# Substitutions in a Minibinder Against a HIRAN Domain-Containing Protein

A histidine on one of the target's helices lies amid the binding site, with a phenylalanine, a tryptophan, several basic side chains and a loop rich in proline and glycine making up much of the surrounding surface. The target is a HIRAN domain-containing protein from Micrococcaceae, possibly a single domain of it, and the binder is a 63-residue minibinder.

Target sequence: MKSYRAGYVSAESAKEHLVPGPDGRPPLRLVSSNNGLDLALPSGQLVDYKTLALRHFSIFAFRVVGTGYYDDEDKPRRFRNGQRLGILREPGNEYDPNAVALTAGRPAAKIGYVNKQRAKWVAEMLDSGQELSAIVIQTKSSPRALITTPEMLEYLQRD

Starting binder sequence: MSLEAFAMGNFAPDEDLEDPADRKIMKDLLRRFKKKLSPEEFKEGLKKAGPIVKELAKEVEEE

Structure prediction before any mutation:
Amino acid sequence: MKSYRAGYVSAESAKEHLVPGPDGRPPLRLVSSNNGLDLALPSGQLVDYKTLALRHFSIFAFRVVGTGYYDDEDKPRRFRNGQRLGILREPGNEYDPNAVALTAGRPAAKIGYVNKQRAKWVAEMLDSGQELSAIVIQTKSSPRALITTPEMLEYLQRD
Amino acid sequence: MSLEAFAMGNFAPDEDLEDPADRKIMKDLLRRFKKKLSPEEFKEGLKKAGPIVKELAKEVEEE
Repeated sequence: MKSYRAGYVSAESAKEHLVPGPDGRPPLRLVSSNNGLDLALPSGQLVDYKTLALRHFSIFAFRVVGTGYYDDEDKPRRFRNGQRLGILREPGNEYDPNAVALTAGRPAAKIGYVNKQRAKWVAEMLDSGQELSAIVIQTKSSPRALITTPEMLEYLQRD
Repeated sequence: MSLEAFAMGNFAPDEDLEDPADRKIMKDLLRRFKKKLSPEEFKEGLKKAGPIVKELAKEVEEE
């Protein structure tokens, strides 16, 4: 298989590519790439996970915030692409009432937080009773995660 | 927003819909949901929507 990396659409044009299908779902799938998991259009072009317009499809992808603070062991926690994470809503957080923590392992241990730009929507969805799923999409020194609904995740992970 | 999120009233906050491009995405979503849902279901899903989403939905209804 050719390990040719497809180009990303520009940040300026990304929203133009996010046209809902008949069921309201974005024209995206999760694919393996040099960065881990990326969001691919039917053309094979990639949409950068940092594209905030993904939120309109209940897709919240971000660099996990504060990971160094929770990595207090002599061996940092390792992640794998596609690994499921736990979600812990912290409405009483003294710094941000929209705080949403991510957890990993058994027993569950906090690994960091959803970033500020996505936290409000994620918090509101959780507070309304909406079920959400989280996965690791990139394992770099600070993991990147994607949060969405279970139905959207199944859709994105389709063949 | 998924159809399931729409049914639960989980909408973008108004500040995330200030850009015309974001409004276009939301309006496109509302067109798809209106087409898939009965008029009663569409109205019920919009009950918790903020003023920007409600205005976009009114525009979709008038098409």

All structures and outcomes here are predictions from a structural model and have not been verified by measurement. Each trial makes one substitution in the parent sequence, meaning the best binder so far, which changes only when a variant outperforms it.

## Trial 1: Leu17Gln

Q: Suppose Leu17Gln is introduced into the binder's second helix. What happens to binding?

A: It is predicted to weaken greatly. Leu17 only grazes target His56, yet the glutamine variant has no reliable placement on the target. So slight a contact does not explain the loss, though leucine may support the binder's own fold.

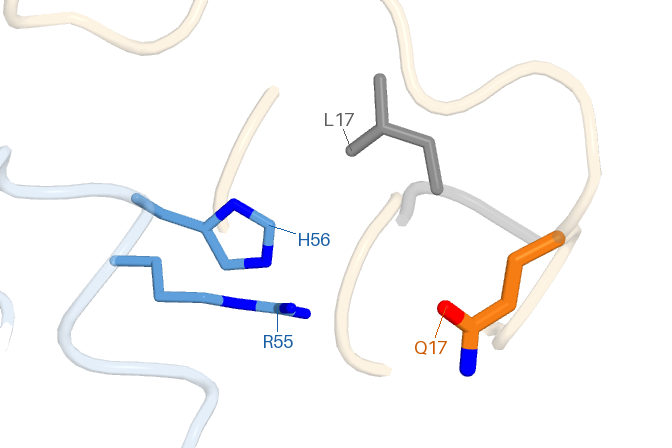
Leu17Gln, with the old side chain in gray, the new one in orange, and target Arg55 and His56 in blue. The close-ups each come from a single predicted structure, whose polar contacts are dashed; the description keeps to bonds found in a majority of the models.

## Trial 2: Met1Trp

Q: Should the Met1Trp variant bind the target worse than the parent sequence?

A: Yes, it is expected to bind far worse. At the binder's N-terminus, Met1 makes a backbone-to-backbone hydrogen bond with target His56. With tryptophan no convincing complex emerges, perhaps because the bulky ring hinders that close approach.

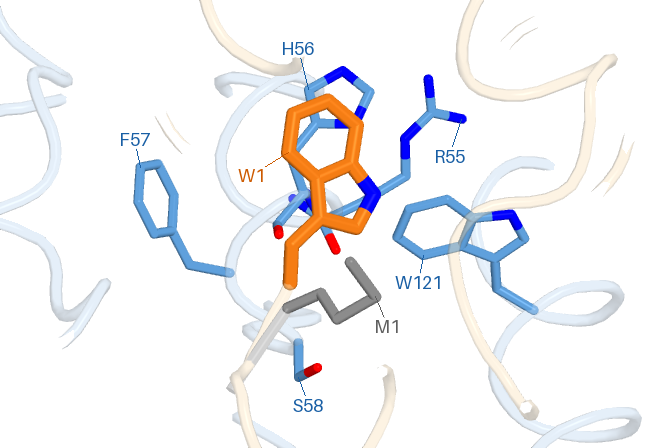
Met1Trp with target Arg55, His56, Phe57, Ser58 and Trp121.

## Trial 3: Asp22Glu

Q: Is binding enhanced by Asp22Glu, in the binder's third helix?

A: No, predicted binding is diminished. Asp22 rests against target Lys15 and His56, forming a salt bridge with the lysine and a hydrogen bond with the histidine. Glutamate keeps the charge but leaves the docking uncertain, suggesting that side-chain length matters here.

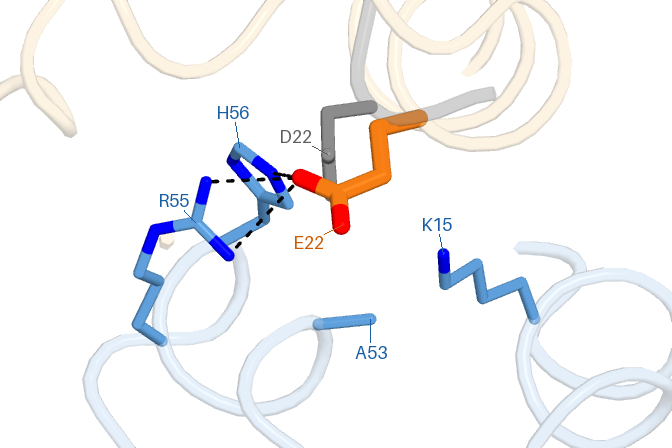
Asp22Glu with target Lys15, Ala53, Arg55 and His56.

## Trial 4: Asp19Glu

Q: Does Asp19Glu, in the loop before the binder's third helix, weaken binding?

A: No, modelled binding looks unaffected. Either acid forms a salt bridge with target Lys15, so the loop seems to accommodate the extra length. Elsewhere, binder Ser2 gains a backbone hydrogen bond to target Ser58, while binder Asn10 loses its hydrogen bond to target Gln130. The parent sequence keeps Asp19.

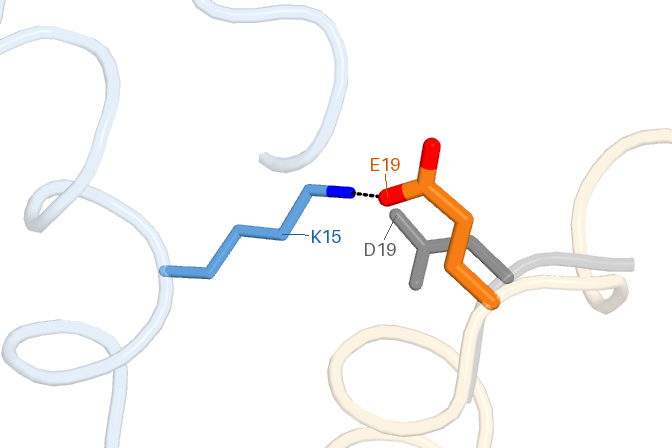
Asp19Glu beside target Lys15.

## Trial 5: Glu15Arg

Q: Does Glu15Arg make this binder stickier to the target?

A: No, it is predicted to be much less sticky. Glu15, in the binder's second helix, forms a salt bridge with target Lys120. Arginine reverses the charge, probably turning attraction into repulsion, and the variant finds no well-defined position.

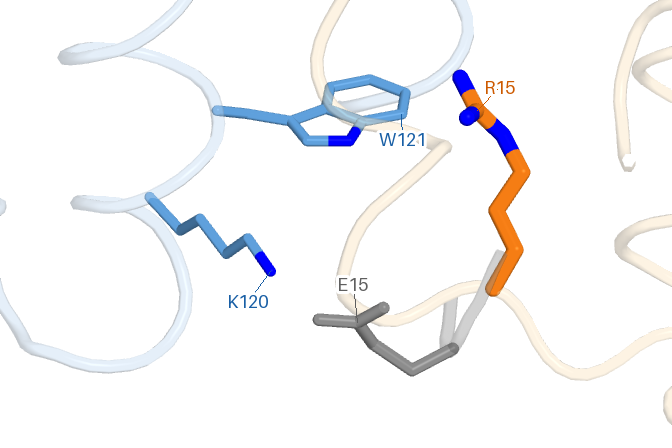
Glu15Arg with target Lys120 and Trp121.

## Trial 6: Asp19Asn

Q: With Asp19Asn, is binding tightened or loosened?

A: Greatly loosened, according to the prediction. Asparagine resembles aspartate in size but cannot form the salt bridge to target Lys15, and the bound arrangement becomes uncertain. Since glutamate is tolerated, this loop position appears to depend on negative charge.

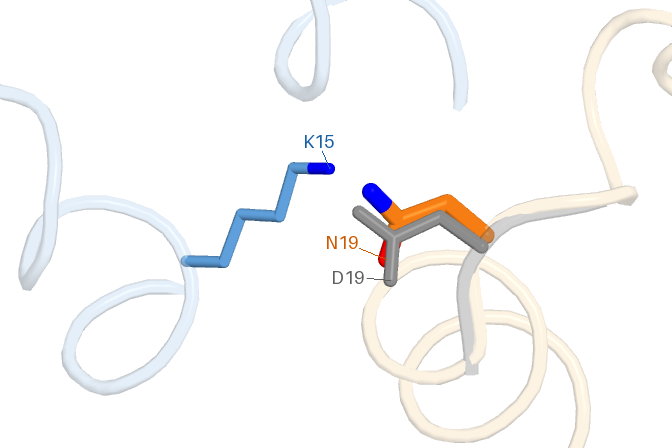
Asp19Asn beside target Lys15.

## Trial 7: Phe11Ser

Q: Suppose Phe11Ser is made in the loop after the binder's first helix. How does binding respond?

A: It is expected to weaken sharply. Phe11 has no stable contact with the target, yet the serine variant cannot be placed reliably. The contacts offer no explanation, although the ring may help shape the loop.

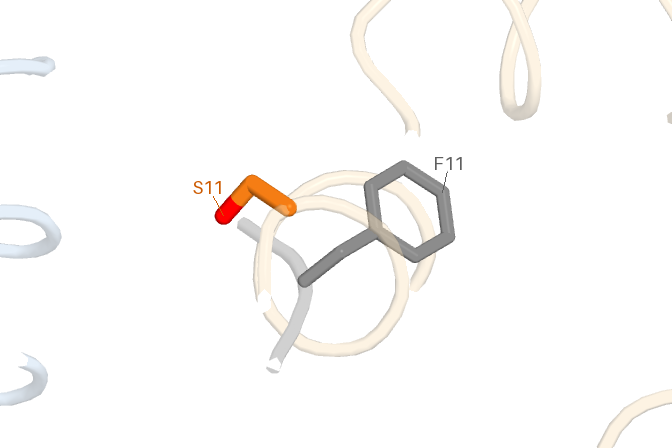
Phe11Ser, with no target residue near enough to be drawn.

## Trial 8: Met26Gln

Q: Should we expect Met26Gln to bind worse than the parent sequence?

A: No, it is predicted to bind better. Met26, in the binder's third helix, only brushes target His56, whereas glutamine's amide forms a hydrogen bond with it. That bond may account for the gain in this setting, even though binder Asn10 loses its hydrogen bond to target Gln130. Gln26 joins the parent sequence.

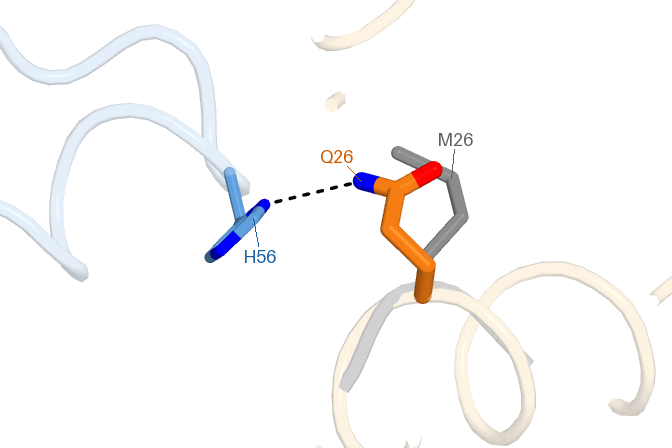
Met26Gln beside target His56.

## Trial 9: Met1Tyr

Q: Is binding to the target enhanced by Met1Tyr?

A: No, computed binding is greatly diminished. Binder Met1 pairs its backbone with that of target His56, while the tyrosine variant yields no trustworthy complex. Together with the tryptophan result, this suggests that large aromatic rings suit this terminus poorly.

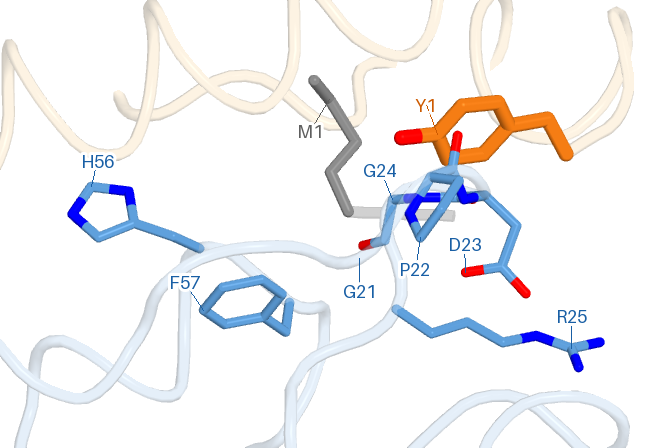
Met1Tyr with target Gly21 through Arg25, His56 and Phe57.

## Trial 10: Asp16Met

Q: Does Asp16Met, in the binder's second helix, weaken binding?

A: No, it strengthens predicted binding greatly. Aspartate's salt bridge with target Arg55 gives way to methionine packing against target Ala53, Arg55 and His56. A flexible, nonpolar side chain plausibly covers this patch better than a short acid does.

Elsewhere, binder Phe11 gains a backbone hydrogen bond to target Arg55 and binder Phe33 settles against target Gly24, while binder Ala12 loses its packing with target Trp121. The parent sequence now carries Met16 as well as Gln26.

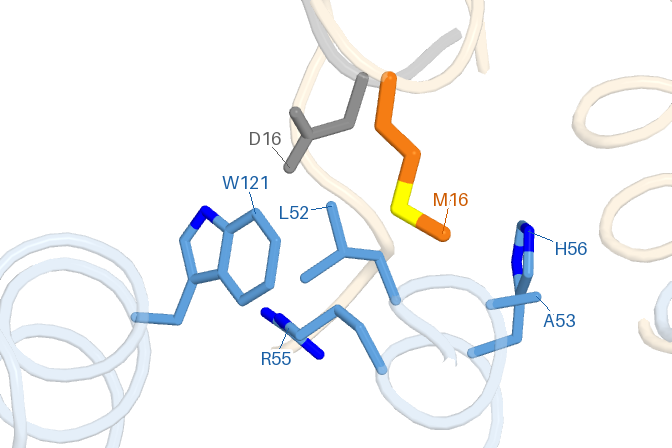
Asp16Met with target Leu52, Ala53, Arg55, His56 and Trp121.

## Trial 11: Ile25Val

Q: Does Ile25Val make the binder stickier?

A: No, far less sticky in the model. Ile25, in the binder's third helix, nestles against target Lys15, His56 and Phe57. Valine is just one carbon smaller, yet no dependable docking results, so isoleucine's full reach may be needed to fill this space.

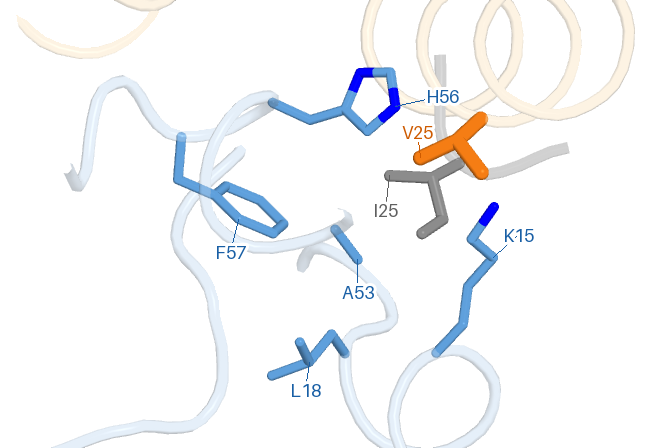
Ile25Val with target Lys15, Leu18, Ala53, His56 and Phe57.

## Trial 12: Met16Glu

Q: With Met16Glu, does the binder's hold tighten or loosen?

A: It is predicted to loosen greatly. Glutamate restores a salt bridge to target Arg55 but gives up methionine's packing with target Ala53, Arg55 and His56. The binder shifts, losing its Phe11 hydrogen bond to target Arg55 and its Phe33 contact with target Gly24. Packing seems to be worth more here than charge pairing.

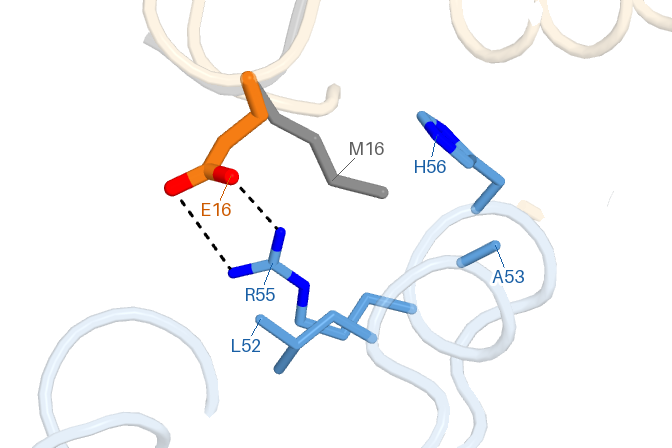
Met16Glu with target Leu52, Ala53, Arg55 and His56.

## Trial 13: Gln26Met

Q: Should Gln26Met, which restores the starting residue, bind worse than the parent sequence?

A: No, predicted binding is about the same. In the current parent sequence, Gln26 merely skims target His56. Methionine packs against that histidine, while binder Asp22 stops doing so. Glutamine's earlier advantage may therefore depend on the surrounding sequence, but with no gain from reverting, Gln26 stays.

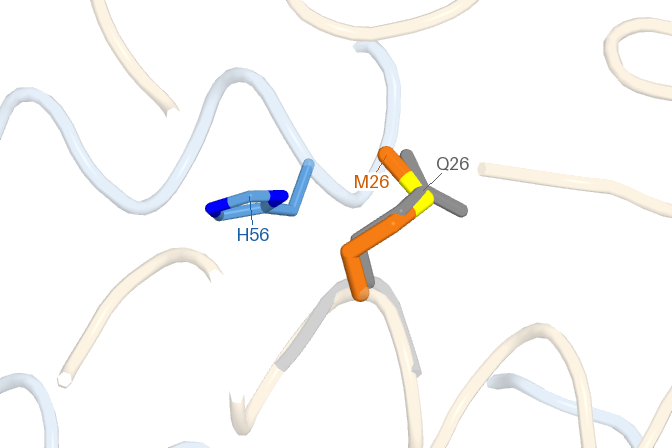
Gln26Met beside target His56.

## Trial 14: Asn10Val

Q: Suppose Asn10Val is introduced in the loop after the binder's first helix. What happens to binding?

A: It is expected to become much weaker. Both side chains lie against target Met125, but valine cannot reproduce asparagine's hydrogen bond to target Ser128. Losing that polar link is the likely cause.

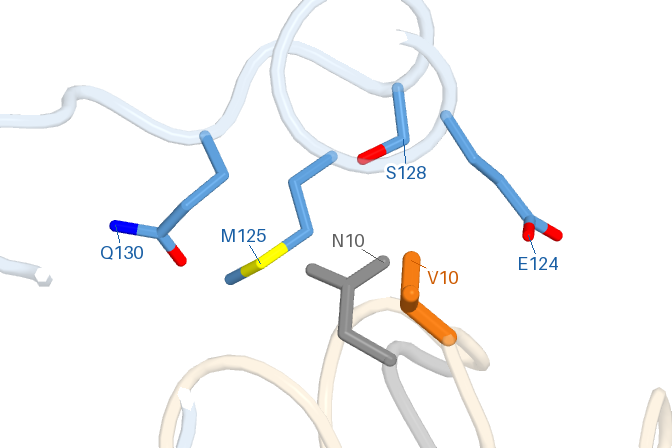
Asn10Val with target Glu124, Met125, Ser128 and Gln130.

## Trial 15: Met16Ser

Q: Is binding enhanced in the Met16Ser variant?

A: No, modelled binding is severely diminished. Small, polar serine probably cannot span target Ala53, Arg55 and His56 as methionine does, and the variant has no clear seat on the target.

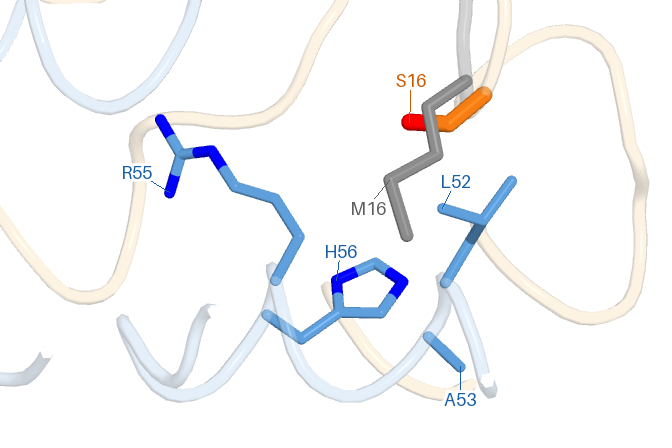
Met16Ser with target Leu52, Ala53, Arg55 and His56.

## Trial 16: Leu29Met

Q: Does Leu29Met, in the binder's third helix, weaken binding?

A: Yes, the predicted loss is large. Leucine touches target Pro20, Gly24, His56 and Phe57. Methionine retains all of these except Gly24, which also loses contact with binder Phe33. Leucine's branched shape may seat the helix better against this target loop.

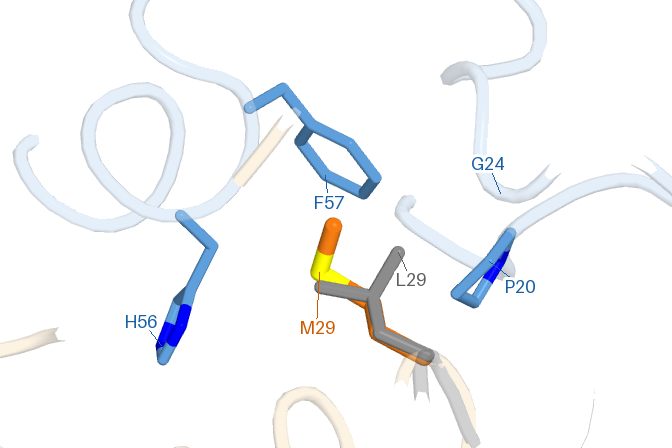
Leu29Met with target Pro20, Gly24, His56 and Phe57.

## Trial 17: Ala12Met

Q: Does Ala12Met make the binder stickier to its target?

A: No, it is computed to be far less sticky. Ala12, in the loop after the binder's first helix, makes only glancing contact with target Arg55 and His56. With methionine the complex is poorly defined, possibly because the larger side chain crowds this spot.

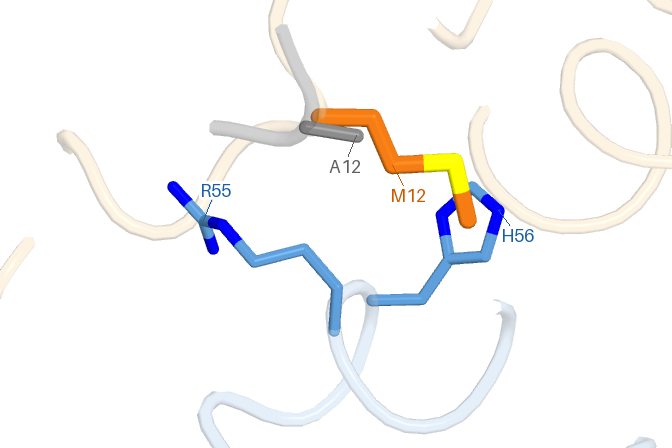
Ala12Met with target Arg55 and His56.

## Trial 18: Pro13Asp

Q: With Pro13Asp, just before the binder's second helix, is binding tightened or loosened?

A: Much loosened, the model suggests. Proline lies against target Arg55 and Trp121, and aspartate trades that packing for a salt bridge with the arginine. The binder shifts: its Met1 loses the backbone bond to target His56, its Met8 leaves target Gly129, and its Glu4 moves away from the like-charged target Glu151. Proline's packing and rigidity probably outweigh the more favorable charges.

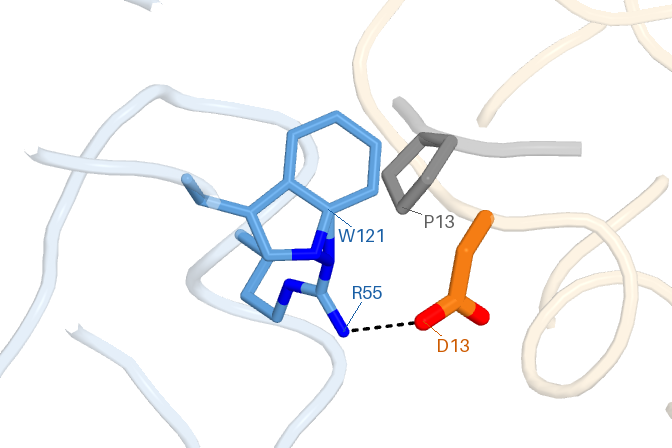
Pro13Asp with target Arg55 and Trp121.

## Trial 19: Asp22Glu

Q: Suppose Asp22Glu is made with Met16 and Gln26 in place. What happens to binding?

A: It is predicted to weaken greatly. Binder Asp22 still forms a salt bridge with target Lys15 and a hydrogen bond with target His56, and glutamate again leaves the placement unresolved. The shorter acid appears to fit better in both backgrounds.

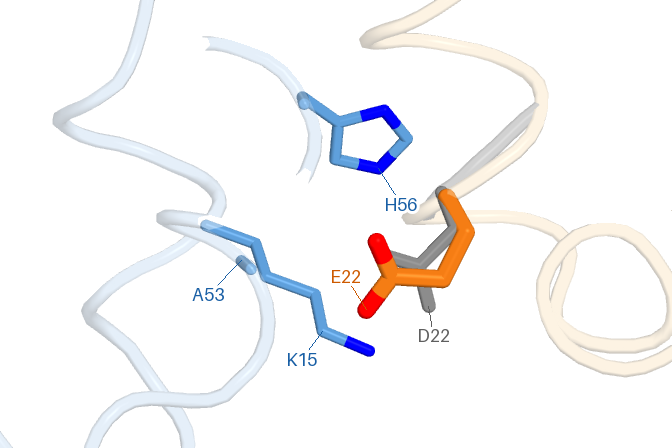
Asp22Glu with target Lys15, Ala53 and His56.

## What this target wants from a binder

The best design carries Asp16Met and Met26Gln. It is predicted to bind far better than the starting binder, and its interface is modelled with confidence.

Final binder sequence: MSLEAFAMGNFAPDEMLEDPADRKIQKDLLRRFKKKLSPEEFKEGLKKAGPIVKELAKEVEEE

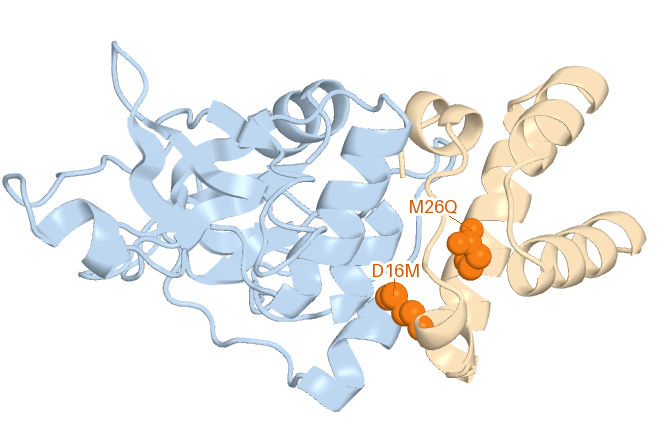
The whole final complex, with the target in pale blue, the binder in pale orange, and the Asp16Met and Met26Gln side chains as orange spheres.

The predictions favor well-fitted nonpolar side chains around target His56: methionine at binder position 16, isoleucine at 25 and leucine at 29. Facing target Lys15, they favor acids, with either length tolerated at binder position 19 but aspartate preferred at 22. Binder Asn10 supplies a hydrogen bond to target Ser128, and binder Pro13 covers target Arg55 and Trp121. Once Met16 is present, binder position 26 accepts glutamine or methionine.

Within the binder, the predictions argue against large aromatics at position 1, methionine's bulk at 12, charge reversal at 15 and a neutral residue at 19. They also disfavor polar replacements for Phe11 and Leu17, although those side chains contribute little direct contact. At binder positions 13 and 16 alike, they favor packing against target Arg55 over pairing with its charge.